# Shaping an antibody interface against YoeB

The target is YoeB, a bacterial endoribonuclease: MKVTFTRDGWADYTSWANERATLKRINRMIEEAVRDPAVGIGKPERLSHNLSGYWSRRITDEHRLVYRVRDEELVIVQARYHY

The starting binder is an antibody Fv: VH: EVQLVQSGAEVKKPGSSVKVSCKASGGIFSRLIFSWVRQAPGQGLEWMGVIFLRLEGADYAQKFQGRVTITADESTSTAYMELSSLRSEDTAVYYCARGNGLAIGDALHYWGQGTLVTVSS VL: NFMLTQPHSVSESPGKTVTISCTRSSGSIGSNYVQWYQQRPGSAPTTVIYRNSKRPSGVPDRFSGSIDSSSNSASLTISGLKTEDEADYYCQSRETGSLEPVFGGGTKLTVL

Here is the predicted structure of the unmutated complex.
Amino acid sequence: MKVTFTRDGWADYTSWANERATLKRINRMIEEAVRDPAVGIGKPERLSHNLSGYWSRRITDEHRLVYRVRDEELVIVQARYHY
Amino acid sequence: EVQLVQSGAEVKKPGSSVKVSCKASGGIFSRLIFSWVRQAPGQGLEWMGVIFLRLEGADYAQKFQGRVTITADESTSTAYMELSSLRSEDTAVYYCARGNGLAIGDALHYWGQGTLVTVSS
Amino acid sequence: NFMLTQPHSVSESPGKTVTISCTRSSGSIGSNYVQWYQQRPGSAPTTVIYRNSKRPSGVPDRFSGSIDSSSNSASLTISGLKTEDEADYYCQSRETGSLEPVFGGGTKLTVL
């Protein structure tokens, strides 16, 4: 399965460049989500039953990895909370 | 400074529609999630729906499905809630509120001042 | 869906401690975070506790939150009660796989 980042998803991901432990956790979540969107660390759950294909995993208490699965593609939409 | 500034109070007749605006400042508008919550006089808080600008999608409470439409205009940094087929029971203060990104299950940290909508004949 | 049940009203004297309960009707209280909002008359709600026990910046440390799995409930505790604490208080949680915040019915706190 391909991994794609939206513009915002990439900005979030790269904002962790100097936080090695967090970036390593995110990379593991992405690898696990590629194998199975529903299985892995961070308590994966559907974002809403009305928002088809969207998933969420807990990076930390406040930060989430949000991704969509479609057409054999994992699209990273968010990897950090925002004000 | 984060601020949510809502449009002014409205008086509406039964059967009409109302569209309430919520102008956001502080932060990057396209990254925000807006919920709409209403409160009838003397009553509790009732969630109506949410819009996710990053996902280009809205989700609505079942009670309001078919009557409510939540939209946003990025060029003006404004979210909107439109409620149609108004009845006297829709008299309430309508709030826009947001949390911090897609922090699912987190709090609504920022609230607008509220917009009183009165439905009377 | 589930319900969050709060007492309709509580009262206590200045300087004392009050606890407001929030009982979840189905599913575990610990499965999803509980938030607490304060709403003064004529004003929008403000967050006083989030993620069960955390305080936003600017909220005094006399506000605290907790959850209890055995009673399937959350509690907001306000110590050193001040007259300015007189307000309505709402708890809020959600179900897994839903974005809907579910609010408790609200508790009116009177400080006498």

HC and LC mark the binder's heavy and light chain residues, and residues without a prefix belong to YoeB. Numbering runs sequentially along each chain, not by an antibody scheme.

The site includes a loop from Glu45 to Leu51, strand residues such as Tyr54, Arg64 and Gln78, and the tail from Arg80 to Tyr83. A helix adds Asp8 and Asp12.

Every structure and effect described here is computed rather than measured. Each step makes one mutation in the best design so far, the incumbent.

## 1. HC Asn100→Arg

Is this variant's predicted binding stronger or weaker? Neither; about equal. In CDR-H3, HC Asn100 rests against Tyr81 and Tyr83. Arginine keeps both contacts and adds a hydrogen bond from its backbone to Tyr81, with no evident benefit. The starting design remains the incumbent.

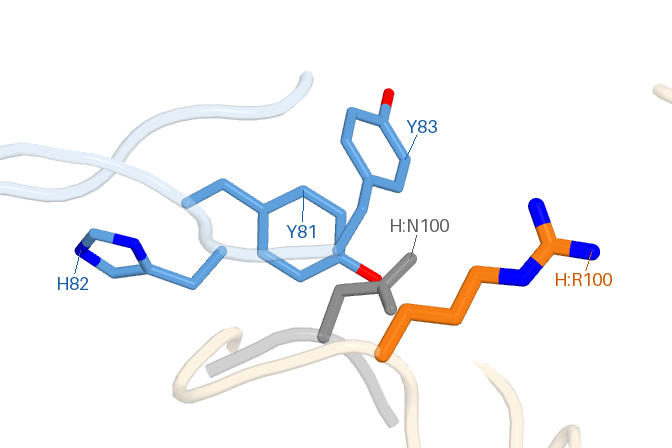
HC Asn100→Arg beside Tyr81, His82 and Tyr83, with the old side chain in gray, the new one in orange and target residues in blue. Each close-up shows one of several predicted models, with close polar atoms joined by dashes; some don't hold up in repeat predictions, and the text doesn't count them.

## 2. HC Gly99→Asn

How is this variant expected to fare against the incumbent? About equally. Neither residue makes lasting contact with YoeB from this CDR-H3 position. Neighboring HC Asn100 gains a backbone hydrogen bond to Tyr81, which again seems to count for little. Glycine stays.

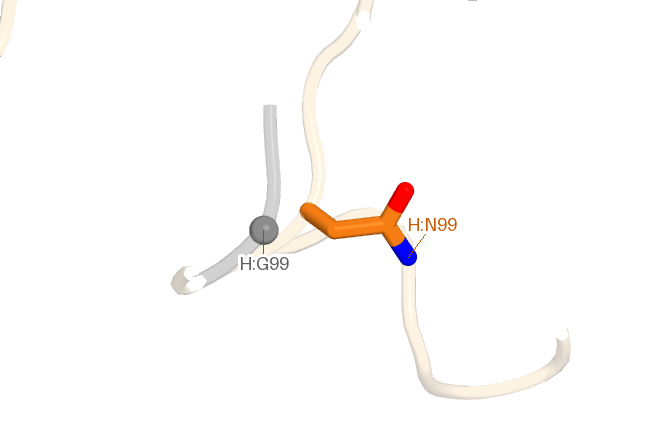
HC Gly99→Asn, with no target residue near enough to draw.

## 3. HC Leu102→Asn

Would this variant be predicted to bind better or worse? Far better, and it becomes the incumbent. Leucine in CDR-H3 lies against Val66 and Gln78. Asparagine nestles among Gln78, Tyr81 and His82, hydrogen bonding to Gln78 and to the backbones of Arg80 and His82. Its own backbone also bonds to Gln78 and the His82 backbone.

An amide can both donate and accept hydrogen bonds, so it probably satisfies polar groups along the tail that leucine cannot. Elsewhere, HC Ile104 gains contact with Arg64 and Val66, and HC Tyr110 bonds to Tyr83, while HC Arg54 lets go of Val77, Gln78 and His82.

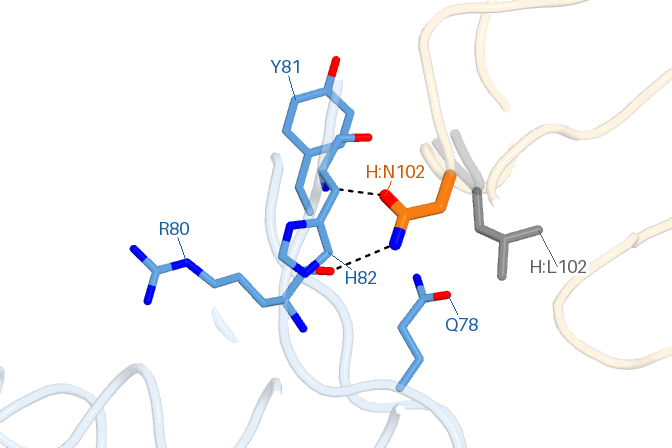
HC Leu102→Asn with Gln78, Arg80, Tyr81 and His82, the old binder overlaid on the new pose.

## 4. HC Asn100→Arg

What is the computed verdict with HC Asn102 in place: a help, a hindrance or neither? A hindrance. Asparagine touches both Tyr81 and Tyr83, but arginine now keeps only Tyr83. Among other shifts, HC Ile104 loses Arg64 and HC Phe52 loses Leu47.

This mutation is neutral in step 1, where the Tyr81 contact survives, so the rearranged interface may have less room for a long side chain. HC Asn100 stays.

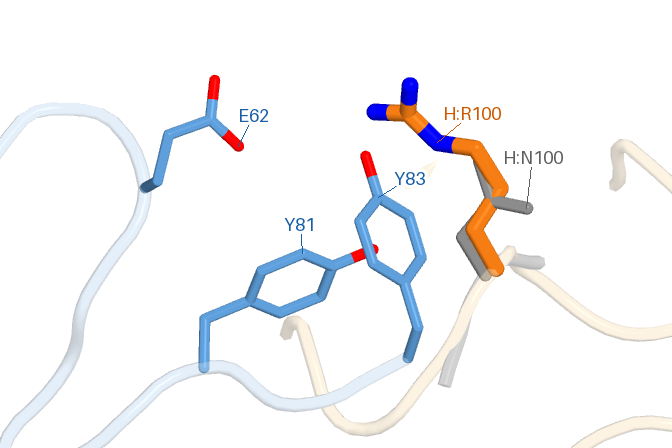
HC Asn100→Arg with Glu62, Tyr81 and Tyr83.

## 5. HC Gly105→Phe

Which word fits the modelled binding, stronger or weaker? Stronger, so the mutation is carried forward. Glycine at this CDR-H3 position has no steady contact, whereas phenylalanine presses against Glu45, Leu47 and Arg64. The ring plausibly covers a patch formed by the leucine and the carbon stems of the two charged residues.

The gain comes despite HC Ile104 losing Leu47, HC Phe52 losing Leu51 and LC Tyr33 losing its hydrogen bond to Asp61.

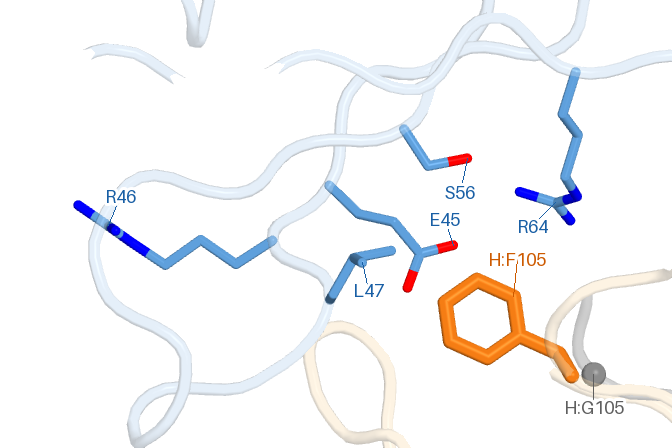
HC Gly105→Phe with Glu45, Arg46, Leu47, Ser56 and Arg64.

## 6. LC Ser31→Asp

How does this variant fare in the prediction? Much like the incumbent. Neither serine nor aspartate engages YoeB from this spot in CDR-L1, so the new charge has no direct partner on the target. LC Leu99 picks up contact with Ser48, without apparent advantage. Serine is retained.

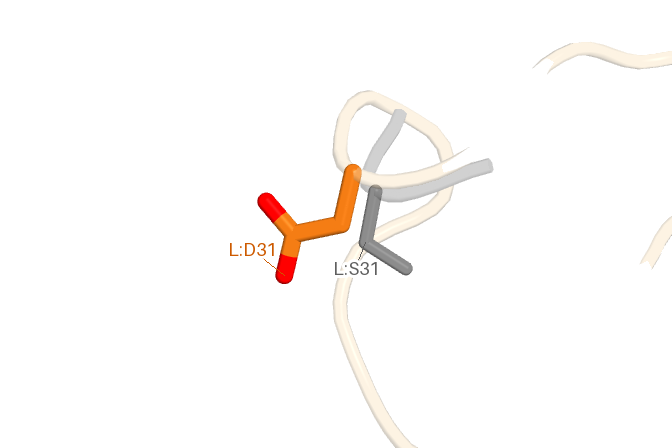
LC Ser31→Asp, with no target residue close enough to show.

## 7. HC Phe105→Asp

Should we expect better or worse binding than the incumbent's? Far worse, by the prediction. Aspartate trades the ring's packing against Glu45, Leu47 and Arg64 for salt bridges to Arg58 and Arg64. A few contacts appear elsewhere, but HC Asp59 loses its hydrogen bonds to Ser48 and Asn50, and HC Phe52 loses Leu47.

The salt bridges probably cannot repay the lost packing and the cost of stripping water from a charge, especially near acidic Glu45. Phenylalanine stays.

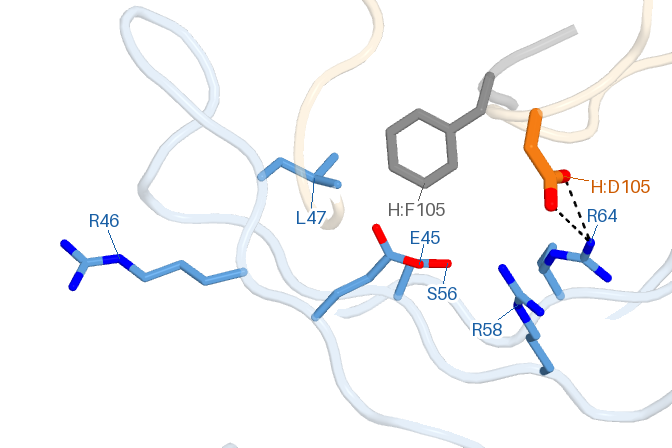
HC Phe105→Asp with Glu45, Arg46, Leu47, Ser56, Arg58 and Arg64.

## 8. HC Asp59→Asn

Is this a help, a hindrance or neither for predicted binding? A hindrance. In CDR-H2, aspartate hydrogen bonds to Ser48 and Asn50 and sits against Asn50 and Leu51. Asparagine keeps only the Ser48 bond. Farther off, the changes include a broken salt bridge between HC Arg54 and Asp12.

The two side chains are similar in size, which suggests that this loop prefers a carboxylate's two accepting oxygens. The incumbent stands.

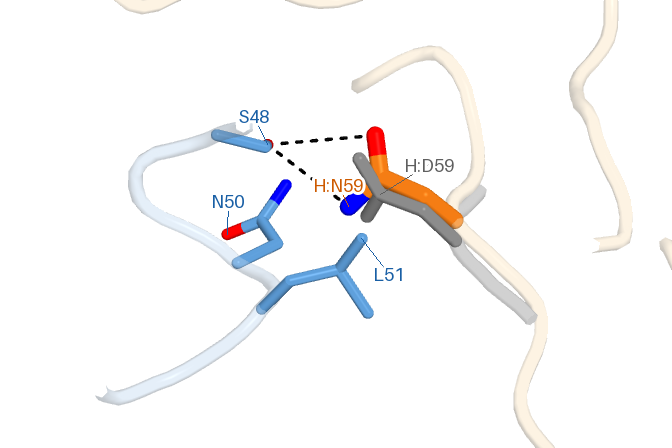
HC Asp59→Asn with Ser48, Asn50 and Leu51.

## 9. HC Gly101→Thr

Does computed binding come out stronger or weaker? Weaker. Glycine only grazes His82 and Tyr83, while threonine leans on His82 and bonds to its backbone. Next door, however, HC Asn102 loses its Tyr81 contact and its backbone-to-backbone bond with His82, and HC Tyr110 releases Tyr83.

Glycine's small size and flexibility may be what let CDR-H3 settle along the tail. It is kept.

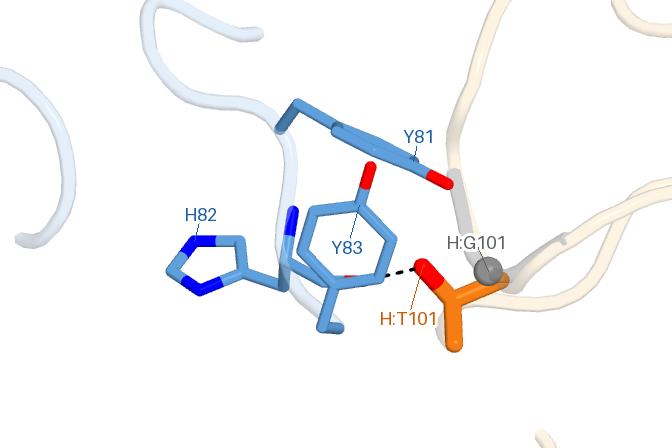
HC Gly101→Thr with Tyr81, His82 and Tyr83.

## 10. HC Phe52→Leu

How is this variant predicted to fare against YoeB? It fares better and takes over as incumbent. Phenylalanine in CDR-H2 contacts Leu47, whereas leucine merely brushes Leu51. LC Leu99 gains Ser48, and HC Ile104 loses Val66. These contacts do not explain the improvement, though a smaller side chain might relieve crowding.

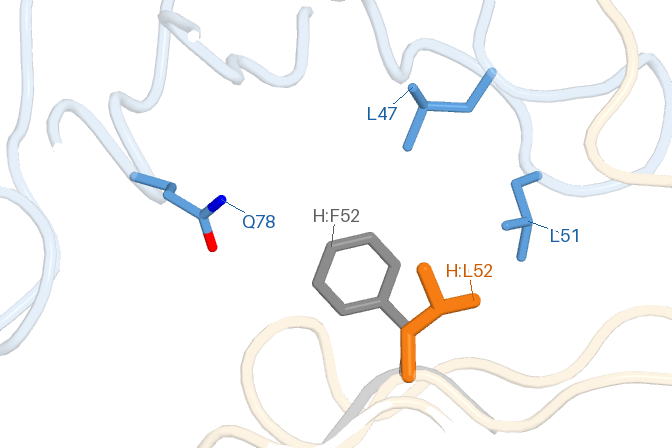
HC Phe52→Leu with Leu47, Leu51 and Gln78.

## 11. LC Tyr33→Val

Would modelled binding be better or worse? Neither; about the same. This CDR-L1 tyrosine has already lost its bond to Asp61 in step 5 and now only skims Arg58. Valine makes no steady contact, so little seems to be at stake. The incumbent is unchanged.

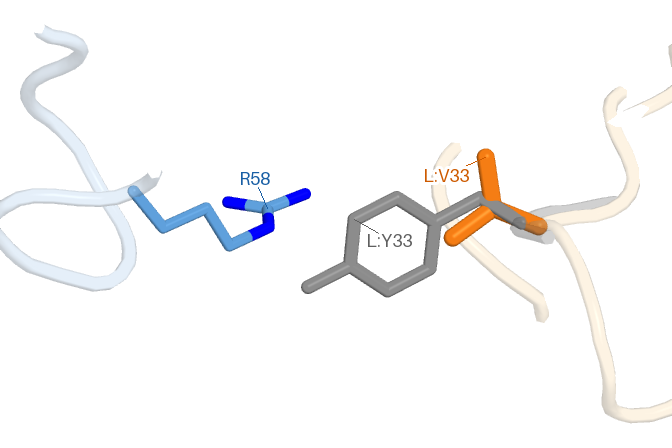
LC Tyr33→Val near Arg58.

## 12. HC Leu55→Val

What is the predicted verdict here: help, hindrance or neither? Neither, really. Leucine in CDR-H2 touches Tyr54 and Val77, and its backbone hydrogen bonds to Tyr54. The shorter valine keeps both Tyr54 interactions and gives up Val77, suggesting that this last contact is dispensable. Leucine stays.

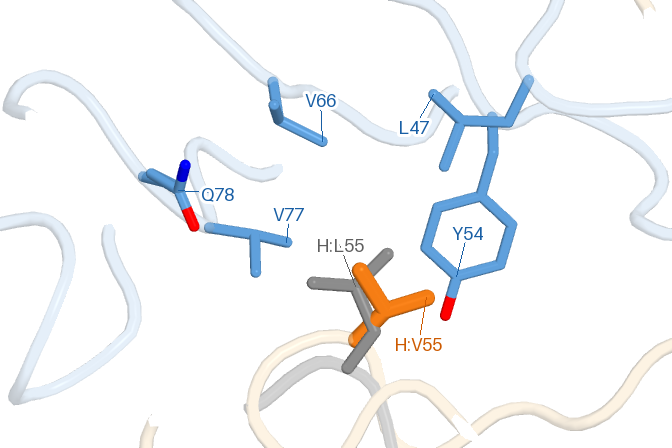
HC Leu55→Val with Leu47, Tyr54, Val66, Val77 and Gln78.

## 13. LC Tyr33→Leu

Is binding expected to be stronger or weaker? About equal. Like valine, leucine drops the glancing contact with Arg58 and forms nothing lasting in its place. Together, the two variants suggest that the current interface does not need an aromatic ring here. With nothing gained, tyrosine remains.

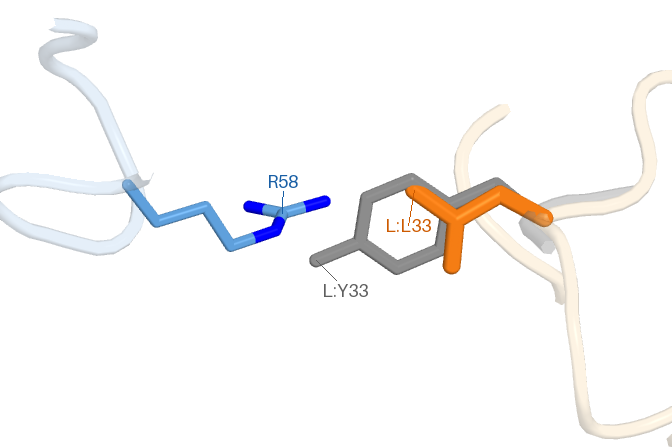
LC Tyr33→Leu near Arg58.

## 14. HC Ile33→Thr

How does this variant's computed binding compare with the incumbent's? It fares worse. Neither residue holds on to YoeB from this CDR-H1 position, yet HC Asn100 loses contact with Tyr81. Isoleucine may support CDR-H3 in a way the smaller, more polar threonine cannot, although the contacts alone do not establish that. Isoleucine is retained.

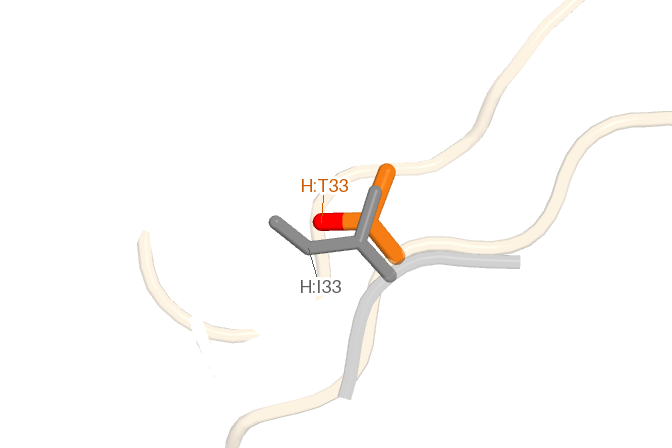
HC Ile33→Thr, with no target residue within drawing range.

## 15. LC Thr96→Ser

Would this variant be predicted to bind better or worse? Worse. Threonine in CDR-L3 fits against Glu45, which serine hardly reaches. Both carry a hydroxyl, so threonine's extra methyl group likely supplies the useful packing. Threonine stays.

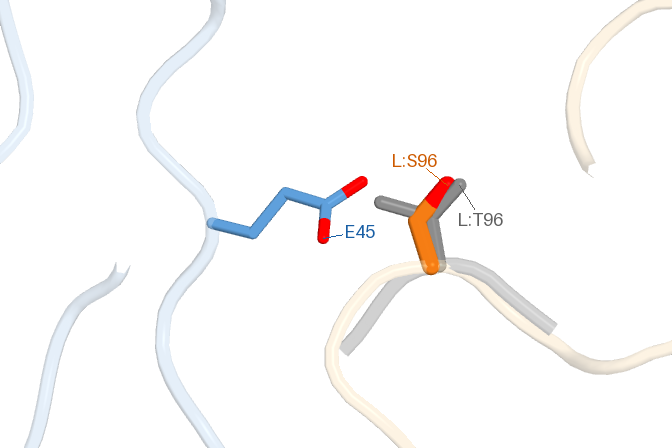
LC Thr96→Ser beside Glu45.

## The resulting design

The best design overall carries HC Phe52→Leu + HC Leu102→Asn + HC Gly105→Phe. It is predicted to bind far better than the start, and its interface is modelled with confidence.

Its sequence is: VH: EVQLVQSGAEVKKPGSSVKVSCKASGGIFSRLIFSWVRQAPGQGLEWMGVILLRLEGADYAQKFQGRVTITADESTSTAYMELSSLRSEDTAVYYCARGNGNAIFDALHYWGQGTLVTVSS VL: NFMLTQPHSVSESPGKTVTISCTRSSGSIGSNYVQWYQQRPGSAPTTVIYRNSKRPSGVPDRFSGSIDSSSNSASLTISGLKTEDEADYYCQSRETGSLEPVFGGGTKLTVL

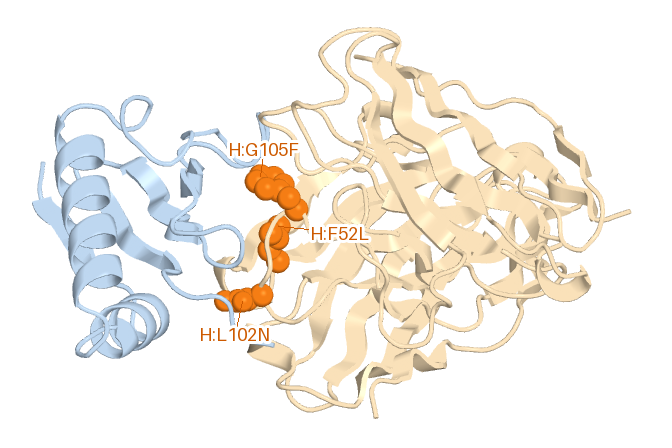
The whole final complex, with YoeB in pale blue, the binder in pale orange and the side chains that differ from the start as orange spheres.

## What YoeB wants from a binder

Along Gln78 and the tail, the predictions favor a compact hydrogen bonding side chain, HC Asn102. They prefer glycine to threonine at HC 101 and, once HC Asn102 is present, asparagine to arginine at HC 100.

Over Glu45, Leu47 and Arg64, they favor a large nonpolar side chain, HC Phe105. The loop from Glu45 to Leu51 also appears to reward the carboxylate of HC Asp59 and the methyl group of LC Thr96, with leucine preferred to phenylalanine at HC 52. Salt bridges from HC Arg54 to Asp8 and Asp12, and from LC Arg94 to Glu45, add to the modelled interface, though no step tests them directly.

LC 31, LC 33 and HC 55 tolerate the replacements tried. The predictions argue against aspartate at HC 105 despite the nearby arginines, against new contacts that disturb HC Asn102, and against assuming that a residue such as HC Ile33 is free to change because it makes no steady contact with the target.